Engineer: The target is an ArnR1-like winged helix-turn-helix domain-containing protein from Pyrobaculum: MIDVKDLASRITVADVAVLAVLFAYGGELAEGDLLYHVSKLGYDAELRYLWELKLVEFDAGYWRLTRRGVELLEAVDDVMKLFDRAKIRERIKAKK

The starting nanobody is: QVQLQESGGGLVQAGGSLRLSCAASGRTRYTNAMGWFRQAPGKEREFVAAIRWSDGITKYVDSVKGRFTISRDNSKNTVYLEMNSLKPEDTAVYYCGAIFGANLGRRIMESVLYWGQGTQVTVSS

Structure prediction before any mutation:
Amino acid sequence: MIDVKDLASRITVADVAVLAVLFAYGGELAEGDLLYHVSKLGYDAELRYLWELKLVEFDAGYWRLTRRGVELLEAVDDVMKLFDRAKIRERIKAKK
Amino acid sequence: QVQLQESGGGLVQAGGSLRLSCAASGRTRYTNAMGWFRQAPGKEREFVAAIRWSDGITKYVDSVKGRFTISRDNSKNTVYLEMNSLKPEDTAVYYCGAIFGANLGRRIMESVLYWGQGTQVTVSS
Repeated sequence: MIDVKDLASRITVADVAVLAVLFAYGGELAEGDLLYHVSKLGYDAELRYLWELKLVEFDAGYWRLTRRGVELLEAVDDVMKLFDRAKIRERIKAKK
Repeated sequence: QVQLQESGGGLVQAGGSLRLSCAASGRTRYTNAMGWFRQAPGKEREFVAAIRWSDGITKYVDSVKGRFTISRDNSKNTVYLEMNSLKPEDTAVYYCGAIFGANLGRRIMESVLYWGQGTQVTVSS
């Protein structure tokens, strides 16, 4: 099993956006709703890659955040707090 | 990281009552709900009750409805399980769980992000 911190080096801001959207909506969304919300943030969803990494799972048309996915979100938050203390206005969520 | 500390377990006679507490400490914004779970010897851990932090919506396993009450105190980051009319089949280690899913649905076990260490409840006949 690949460690969550190691996974963080292998994912993009768009991948994090997918996980964050799922969390914001209670941990699961129908695929159409998930893709809609991620696109409104300006990102293309890469759901297959996240599924392969076990950060999300798919069942009956719904995508669901996993424990590993939440652990990745926690790891990203820890990094963002370092930049927040420095009052850096650089984009924390990059738009691609 | 969230650390969960259960307390309030013990030995009680059938028909008796206990109140469990679970204090949450540490940091995470990824916890939407808290729950109580239990594991009897030789059995799988099972869901007992859950409460959502934001609005206090609760869910119970059928076998405890009317007997157990989950409640929360947001100011203390603490949840409680009041157990009344206890039966020998309620004997188990009771665990507190921090839940990241806001849907208190049938897969609630898979939404537990952090577990407590457990507290023993023993109901004698």

How does it sit?

Analyst: The structures and binding changes here are all computed, with no measurement to confirm them. Numbering runs sequentially along each chain, not by an antibody scheme. The binder's CDR1 lies against the target's Phe23 and the helix from Val70 to Lys81. CDR3 reaches that helix too, along with the loop at Gly26 and the strand residues Glu28, Asp59, Arg64 and Leu65.

Engineer: The first round is Tyr30Gln. The binder's tyrosine rests against the target's Phe23, Val70, Leu73, Glu74 and Asp77, hydrogen bonding to Asp77. Is the variant a weaker or stronger partner?

Analyst: Far weaker, by prediction, and it cannot be placed reliably. Glutamine probably cannot replace the ring's broad contact with this partly hydrophobic patch.

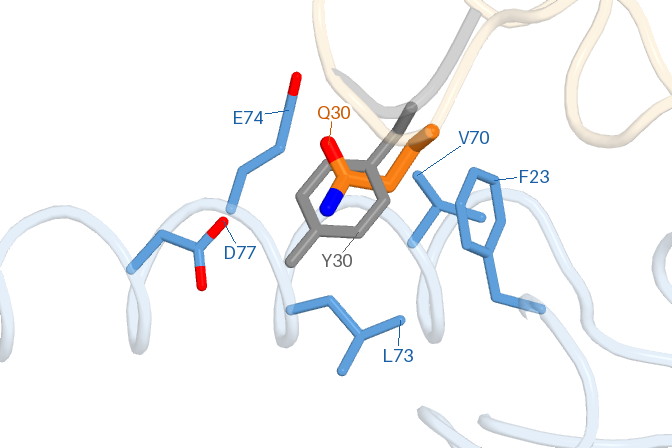
Tyr30Gln overlaid on the earlier pose near Phe23, Val70 and Asp77, with the old side chain gray, the new one orange and target residues blue. The close-ups each come from a single predicted structure, whose polar contacts are dashed; a bond that most other predictions lack is treated as absent in the text.

Engineer: Next is Gly101Ser/Ala102Ser. Gly101 grazes the target's Gly26, while Ala102 lies against it with a backbone-to-backbone hydrogen bond. Which way does affinity move?

Analyst: Upward, in the model, so this becomes the working design. Ser102 keeps that bond, and Ser101 adds one to Gly26's backbone. Small polar side chains may suit this loop, though neither mutation can be credited alone.

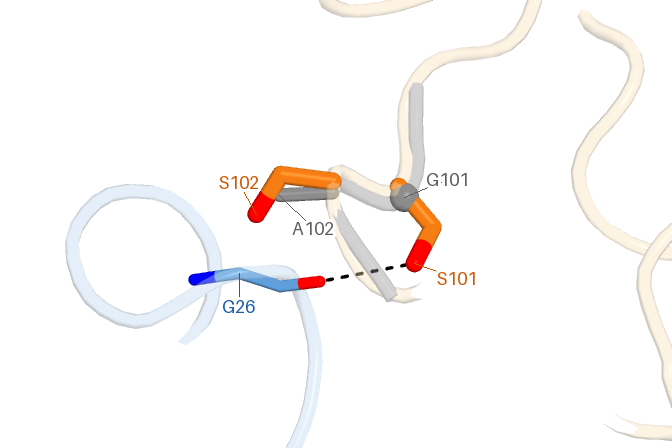
Gly101Ser/Ala102Ser beside the target's Gly26.

Engineer: Estimate the effect of Phe100Pro/Tyr114His. Phe100 covers the target's Leu65, Thr66, Arg67 and Val70, and Tyr114 hydrogen bonds to Glu74.

Analyst: It is predicted to impair binding severely, leaving no dependable pose. Proline removes the aromatic ring and constrains the backbone, a plausible cause, but histidine may contribute.

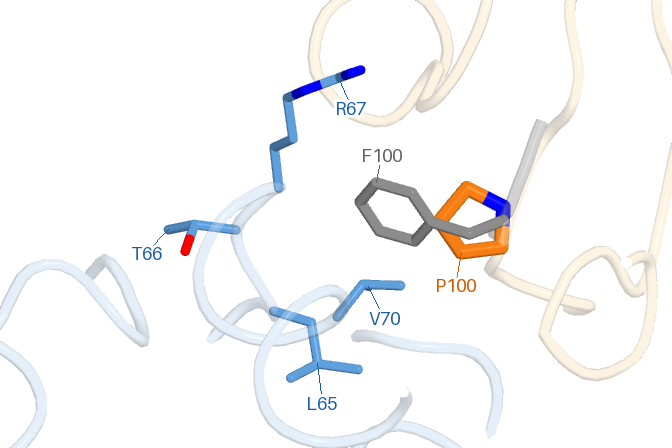
Phe100Pro near the target's Leu65, Thr66, Arg67 and Val70.

Engineer: Asn32 touches the target's Phe23. Does Asn32Arg hurt binding?

Analyst: No, it is predicted to help, and we keep it. Arginine still contacts Phe23, hydrogen bonds to its backbone and reaches Gly26. Its length probably makes that possible.

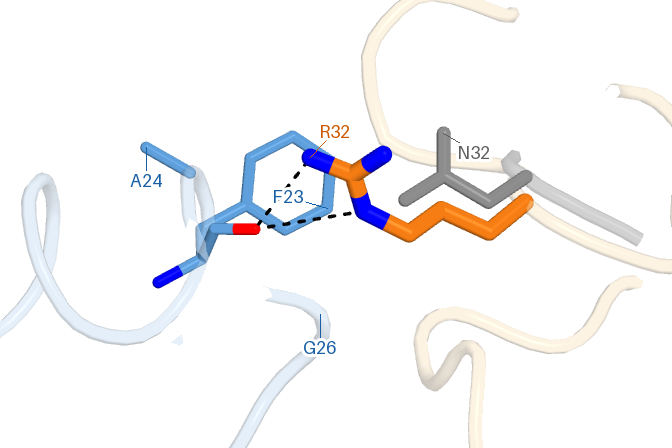
Asn32Arg near the target's Phe23, Ala24 and Gly26.

Engineer: Arg29 forms a salt bridge with the target's Asp77. Is Arg29Tyr weaker or stronger?

Analyst: Neither, the prediction suggests, so arginine stays. Tyrosine gives up the bridge and leans on Phe23, perhaps an even trade.

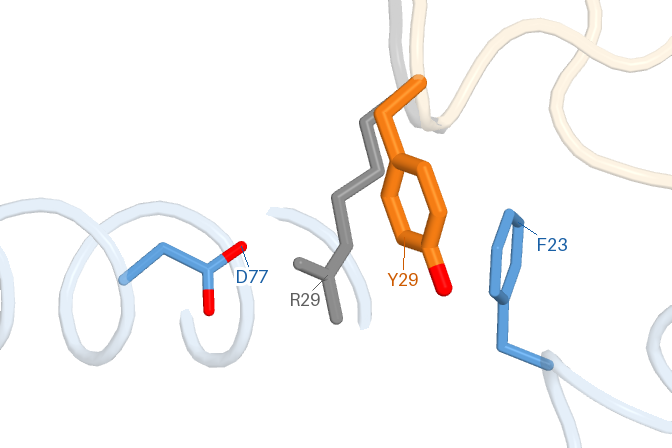
Arg29Tyr with the target's Phe23 and Asp77.

Engineer: Now Arg32Tyr/Leu113Phe. Arg32 has those Phe23 and Gly26 contacts, and Leu113 touches the target's Val70. Where does affinity go?

Analyst: Steeply downward in the prediction, with the pose uncertain. Either ring might be too bulky or rigid for its site.

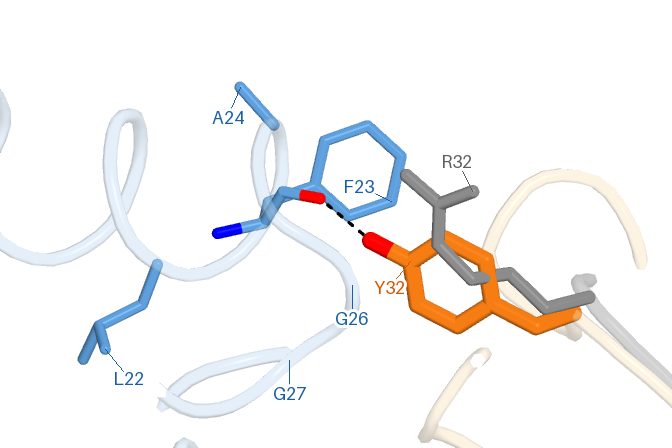
Arg32Tyr near the target's Phe23, Ala24 and Gly26.

Engineer: What is your estimate for Phe100His/Glu110Asp? Phe100 spans the target's Leu65 to Arg67 plus Val70, and Glu110 sits near the like-charged Glu57.

Analyst: A large predicted loss. His100 retains only Val70, and Asp110 just brushes Arg64. The smaller, more polar ring probably covers the patch poorly, although the mutations are not separated.

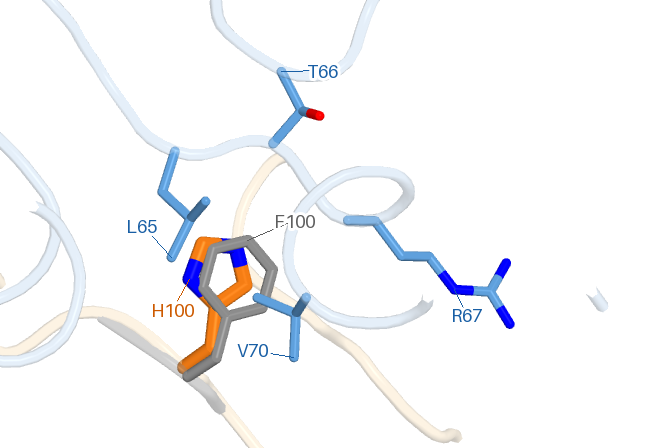
Phe100His near the target's Leu65, Thr66, Arg67 and Val70.

Engineer: Does Phe100Tyr/Ser102Ala hurt? Phe100 occupies that same patch, and Ser102 holds the target's Gly26 through its backbone.

Analyst: Yes, modelled binding falls. Yet Tyr100 keeps the packing and adds hydrogen bonds to the backbone of Leu65 and Arg67, Ala102 preserves the Gly26 contacts, and the binder's Arg32 gains a bond to Ala24's backbone. The contacts don't explain the loss.

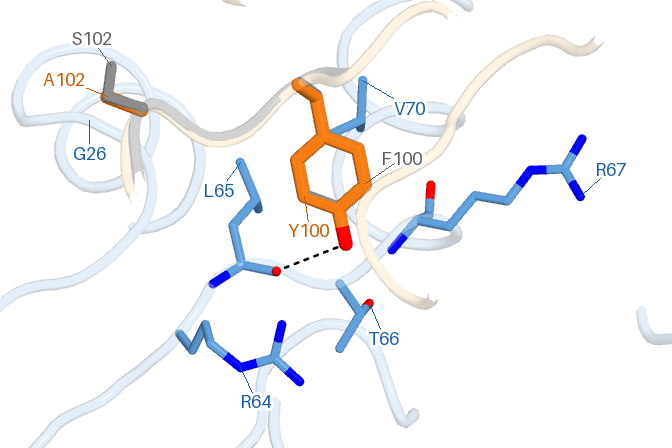
Phe100Tyr/Ser102Ala with the target's Gly26, Leu65, Arg67 and Val70.

Engineer: Arg106 only skims the target's Asp59. Is Arg106Asn a weaker or stronger partner?

Analyst: About the same, as computed, and it is not adopted. Asparagine makes no lasting contact, but there was apparently little to lose.

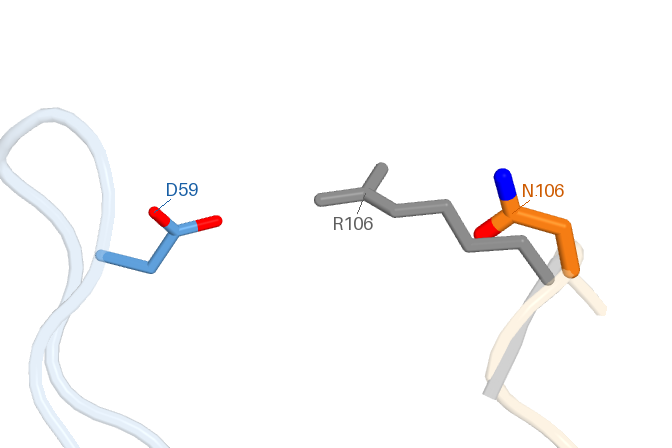
Arg106Asn near the target's Asp59.

Engineer: Ser102 lies on the target's Gly26 with its backbone bond, and Leu113 on Val70. Which way does Ser102Pro/Leu113Glu move affinity?

Analyst: Far down, by prediction, and no convincing pose emerges. Proline lacks a backbone amide hydrogen, while glutamate brings charge to a hydrophobic contact near the target's Glu71 and Glu74. Either could be responsible.

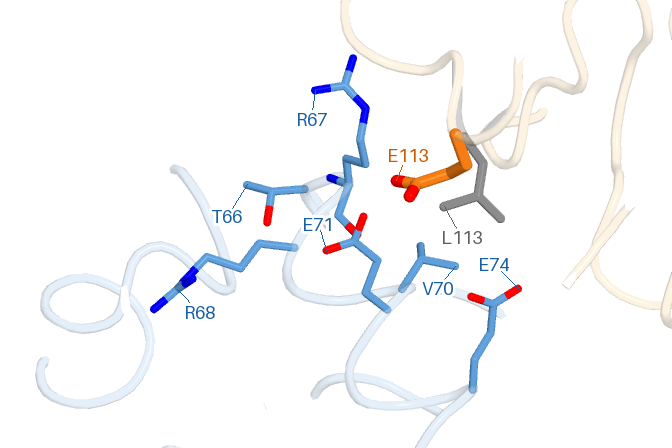
Leu113Glu overlaid on the earlier pose near the target's Arg67, Val70, Glu71 and Glu74.

Engineer: Estimate Arg27His/Leu113His. In the working design, Arg27 lies against the target's Glu74, bonds to its backbone and forms a salt bridge with Asp78, close to the positive Lys81. Leu113 touches Val70.

Analyst: It likely impairs binding, the model says. His113 still meets Val70, but His27 merely grazes Lys81. Losing arginine's hold on the acidic helix may be the cost, though it isn't isolated.

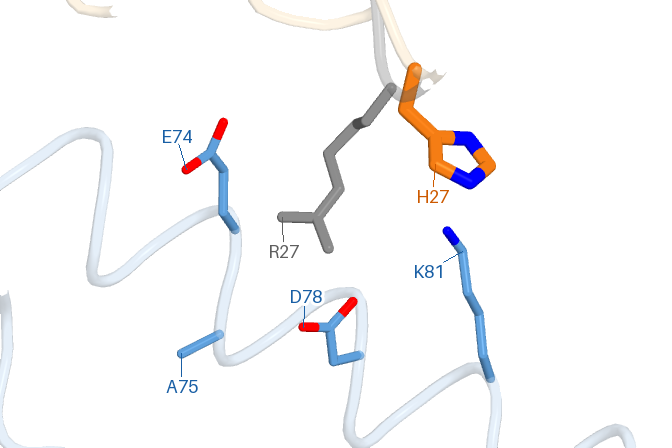
Arg27His near the target's Glu74, Asp78 and Lys81.

Engineer: Does Arg27Gly/Tyr30Val hurt? Arg27 engages the target's Glu74 and Asp78, and Tyr30 sits between Phe23 and the helix.

Analyst: Yes, heavily in the prediction, with no trustworthy placement. Shrinking both side chains probably strips away much of CDR1's grip.

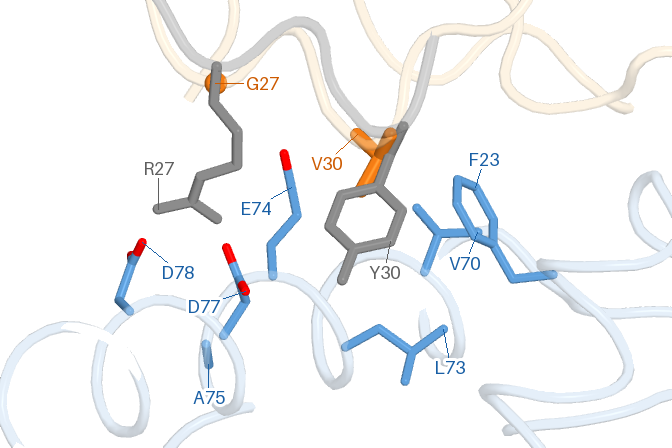
Arg27Gly/Tyr30Val near the target's Phe23, Glu74, Asp77 and Asp78.

Engineer: Next is Tyr30Leu/Arg106His, changing that tyrosine and the arginine that skims the target's Asp59. Weaker or stronger?

Analyst: Much weaker, as modelled, and again the pose is unresolved. Since position 106 tolerates asparagine, suspicion falls on Leu30, which is hydrophobic but lacks the ring and hydroxyl.

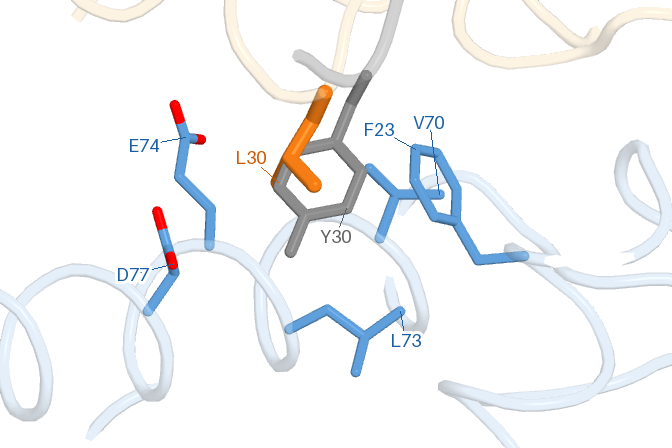
Tyr30Leu near the target's Phe23, Val70, Leu73 and Asp77.

Engineer: Arg29 bridges to the target's Asp77, and Tyr114 lies against Glu74 and hydrogen bonds to it. Where does Arg29Tyr/Tyr114Asn take affinity?

Analyst: Upward, by prediction, and both mutations enter the working design. Tyr29 rests on Phe23, and Asn114 has no stable contact. The binder's Arg32 loses its Phe23 backbone bond, and Arg107 its packing on Arg64. Arg29Tyr alone was neutral, which points to Tyr114Asn or the combination, but the contacts offer no explanation.

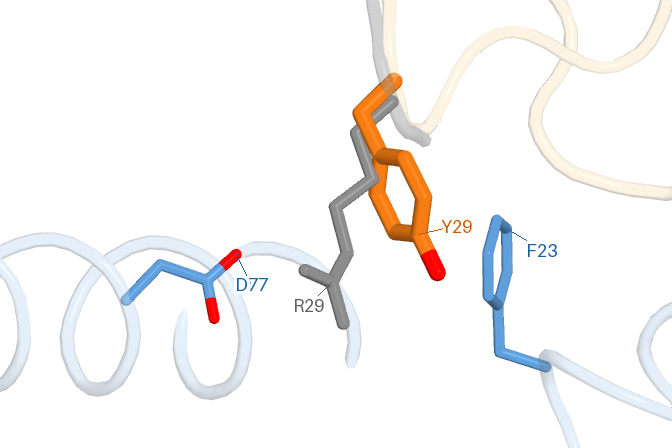
Arg29Tyr with the target's Phe23 and Asp77.

Engineer: With Tyr29 now on the target's Phe23, what do you estimate for Tyr29Lys?

Analyst: Predicted binding is roughly maintained, so tyrosine stays. Lysine restores the Asp77 salt bridge, and the contacts that Arg32 and Arg107 just lost return. This position seems to accept either a ring or a positive charge.

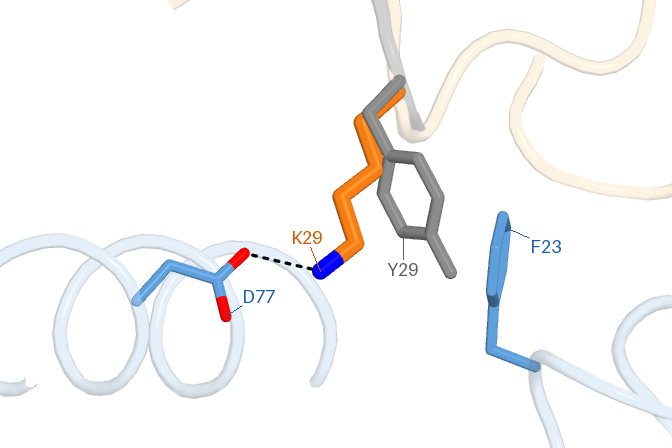
Tyr29Lys with the target's Phe23 and Asp77.

Engineer: Arg107 forms a salt bridge with the target's Asp59, close to the like-charged Arg64. Does Arg107Tyr hurt?

Analyst: No, it helps in the model, and it is carried forward. Tyrosine hydrogen bonds to Asp59 and lies against both residues, plausibly keeping a polar link while removing repulsion. The binder's Arg32 also regains its Phe23 backbone bond and Gly26 contact, Asn103 settles against Glu28, and Glu110 is no longer near Glu57.

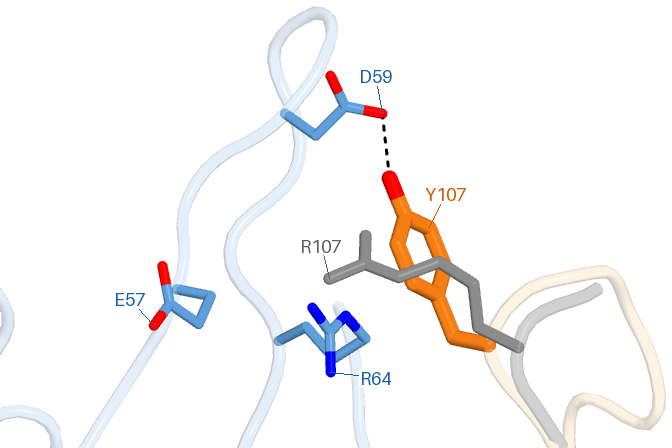
Arg107Tyr near the target's Glu57, Asp59 and Arg64.

Engineer: Ser101 hydrogen bonds to the backbone of the target's Gly26. Is Ser101Phe weaker or stronger?

Analyst: Weaker, the prediction indicates. The ring reaches the target's Gly27 and Arg64 but gives up that bond. The binder's Arg32, Asn103 and Tyr107 each lose some packing, so the bulk may displace its neighbours.

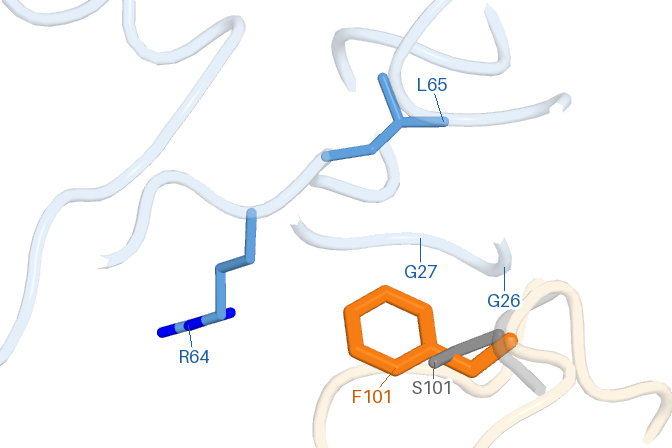
Ser101Phe near the target's Gly26, Gly27 and Arg64.

Engineer: Tyr30 still fills the site around the target's Phe23, Val70 and Asp77. Which way does affinity move with Tyr30Val alone?

Analyst: Sharply downward, as computed. Valine makes only glancing contact with Phe23 and Glu74, and a new bond from the binder's Tyr29 to Asp77 does not compensate. Valine is probably too short to fill the site.

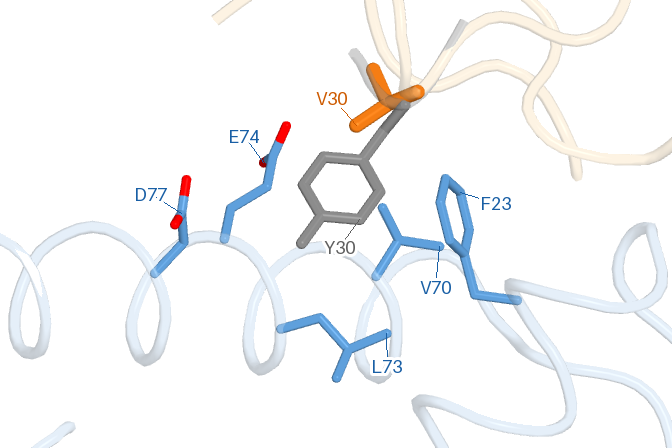
Tyr30Val near the target's Phe23, Val70, Glu74 and Asp77.

Engineer: Estimate Asn103Ser/Tyr107Ile. Asn103 hydrogen bonds to the target's Glu28 and rests against it, while Tyr107 engages Asp59 and Arg64.

Analyst: It is expected to impair binding. Ser103 scarcely reaches Gly26 and Glu28, and Ile107 keeps only Arg64. The lost hydrogen bonds to acidic residues may outweigh a new salt bridge from the binder's Glu110 to Arg64.

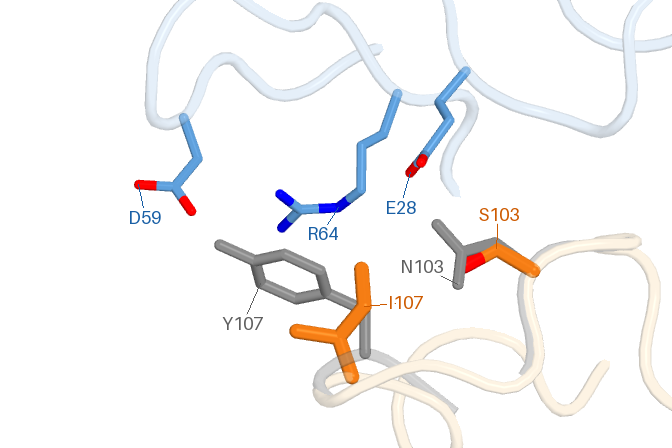
Asn103Ser/Tyr107Ile near the target's Glu28, Asp59 and Arg64.

Engineer: Which design is best overall?

Analyst: The one carrying Arg29Tyr/Asn32Arg/Gly101Ser/Ala102Ser/Arg107Tyr/Tyr114Asn, predicted to bind far better than the start, with a confidently modelled interface: QVQLQESGGGLVQAGGSLRLSCAASGRTYYTRAMGWFRQAPGKEREFVAAIRWSDGITKYVDSVKGRFTISRDNSKNTVYLEMNSLKPEDTAVYYCGAIFSSNLGRYIMESVLNWGQGTQVTVSS

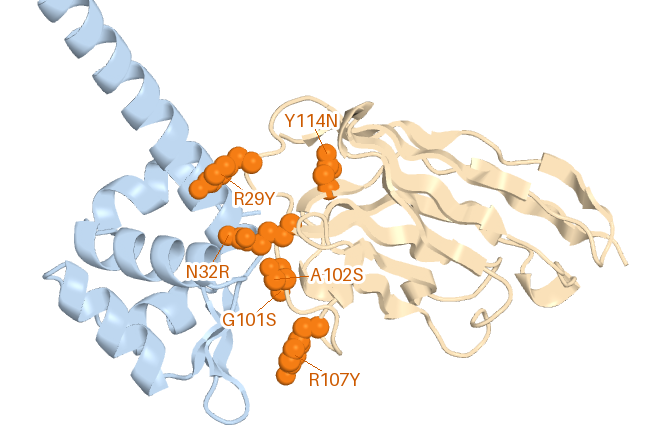
The final complex, with the target pale blue, the binder pale orange and side chains that differ from the start as orange spheres.

Engineer: What does this target want from a binder?

Analyst: The predictions favor two aromatic anchors: the binder's Tyr30 between Phe23 and the helix, and Phe100 over Leu65 to Arg67 and Val70. Every variant replacing either loses ground, though Phe100 never changes alone. They also favor arginine at 32 for the target's Phe23 backbone, small polar residues at 101 and 102 beside Gly26, and tyrosine at 107, where Asp59 and Arg64 present opposite charges.

On evidence from paired mutations, keep Arg27 for the acidic helix, Asn103 for Glu28 and Leu113 for Val70. Positions 29 and 106 look more permissive, and 114 need not touch the target. Avoid smaller residues at the anchors and bulk at 101, and be wary of proline at 100 or 102 and of charge or rings at 113.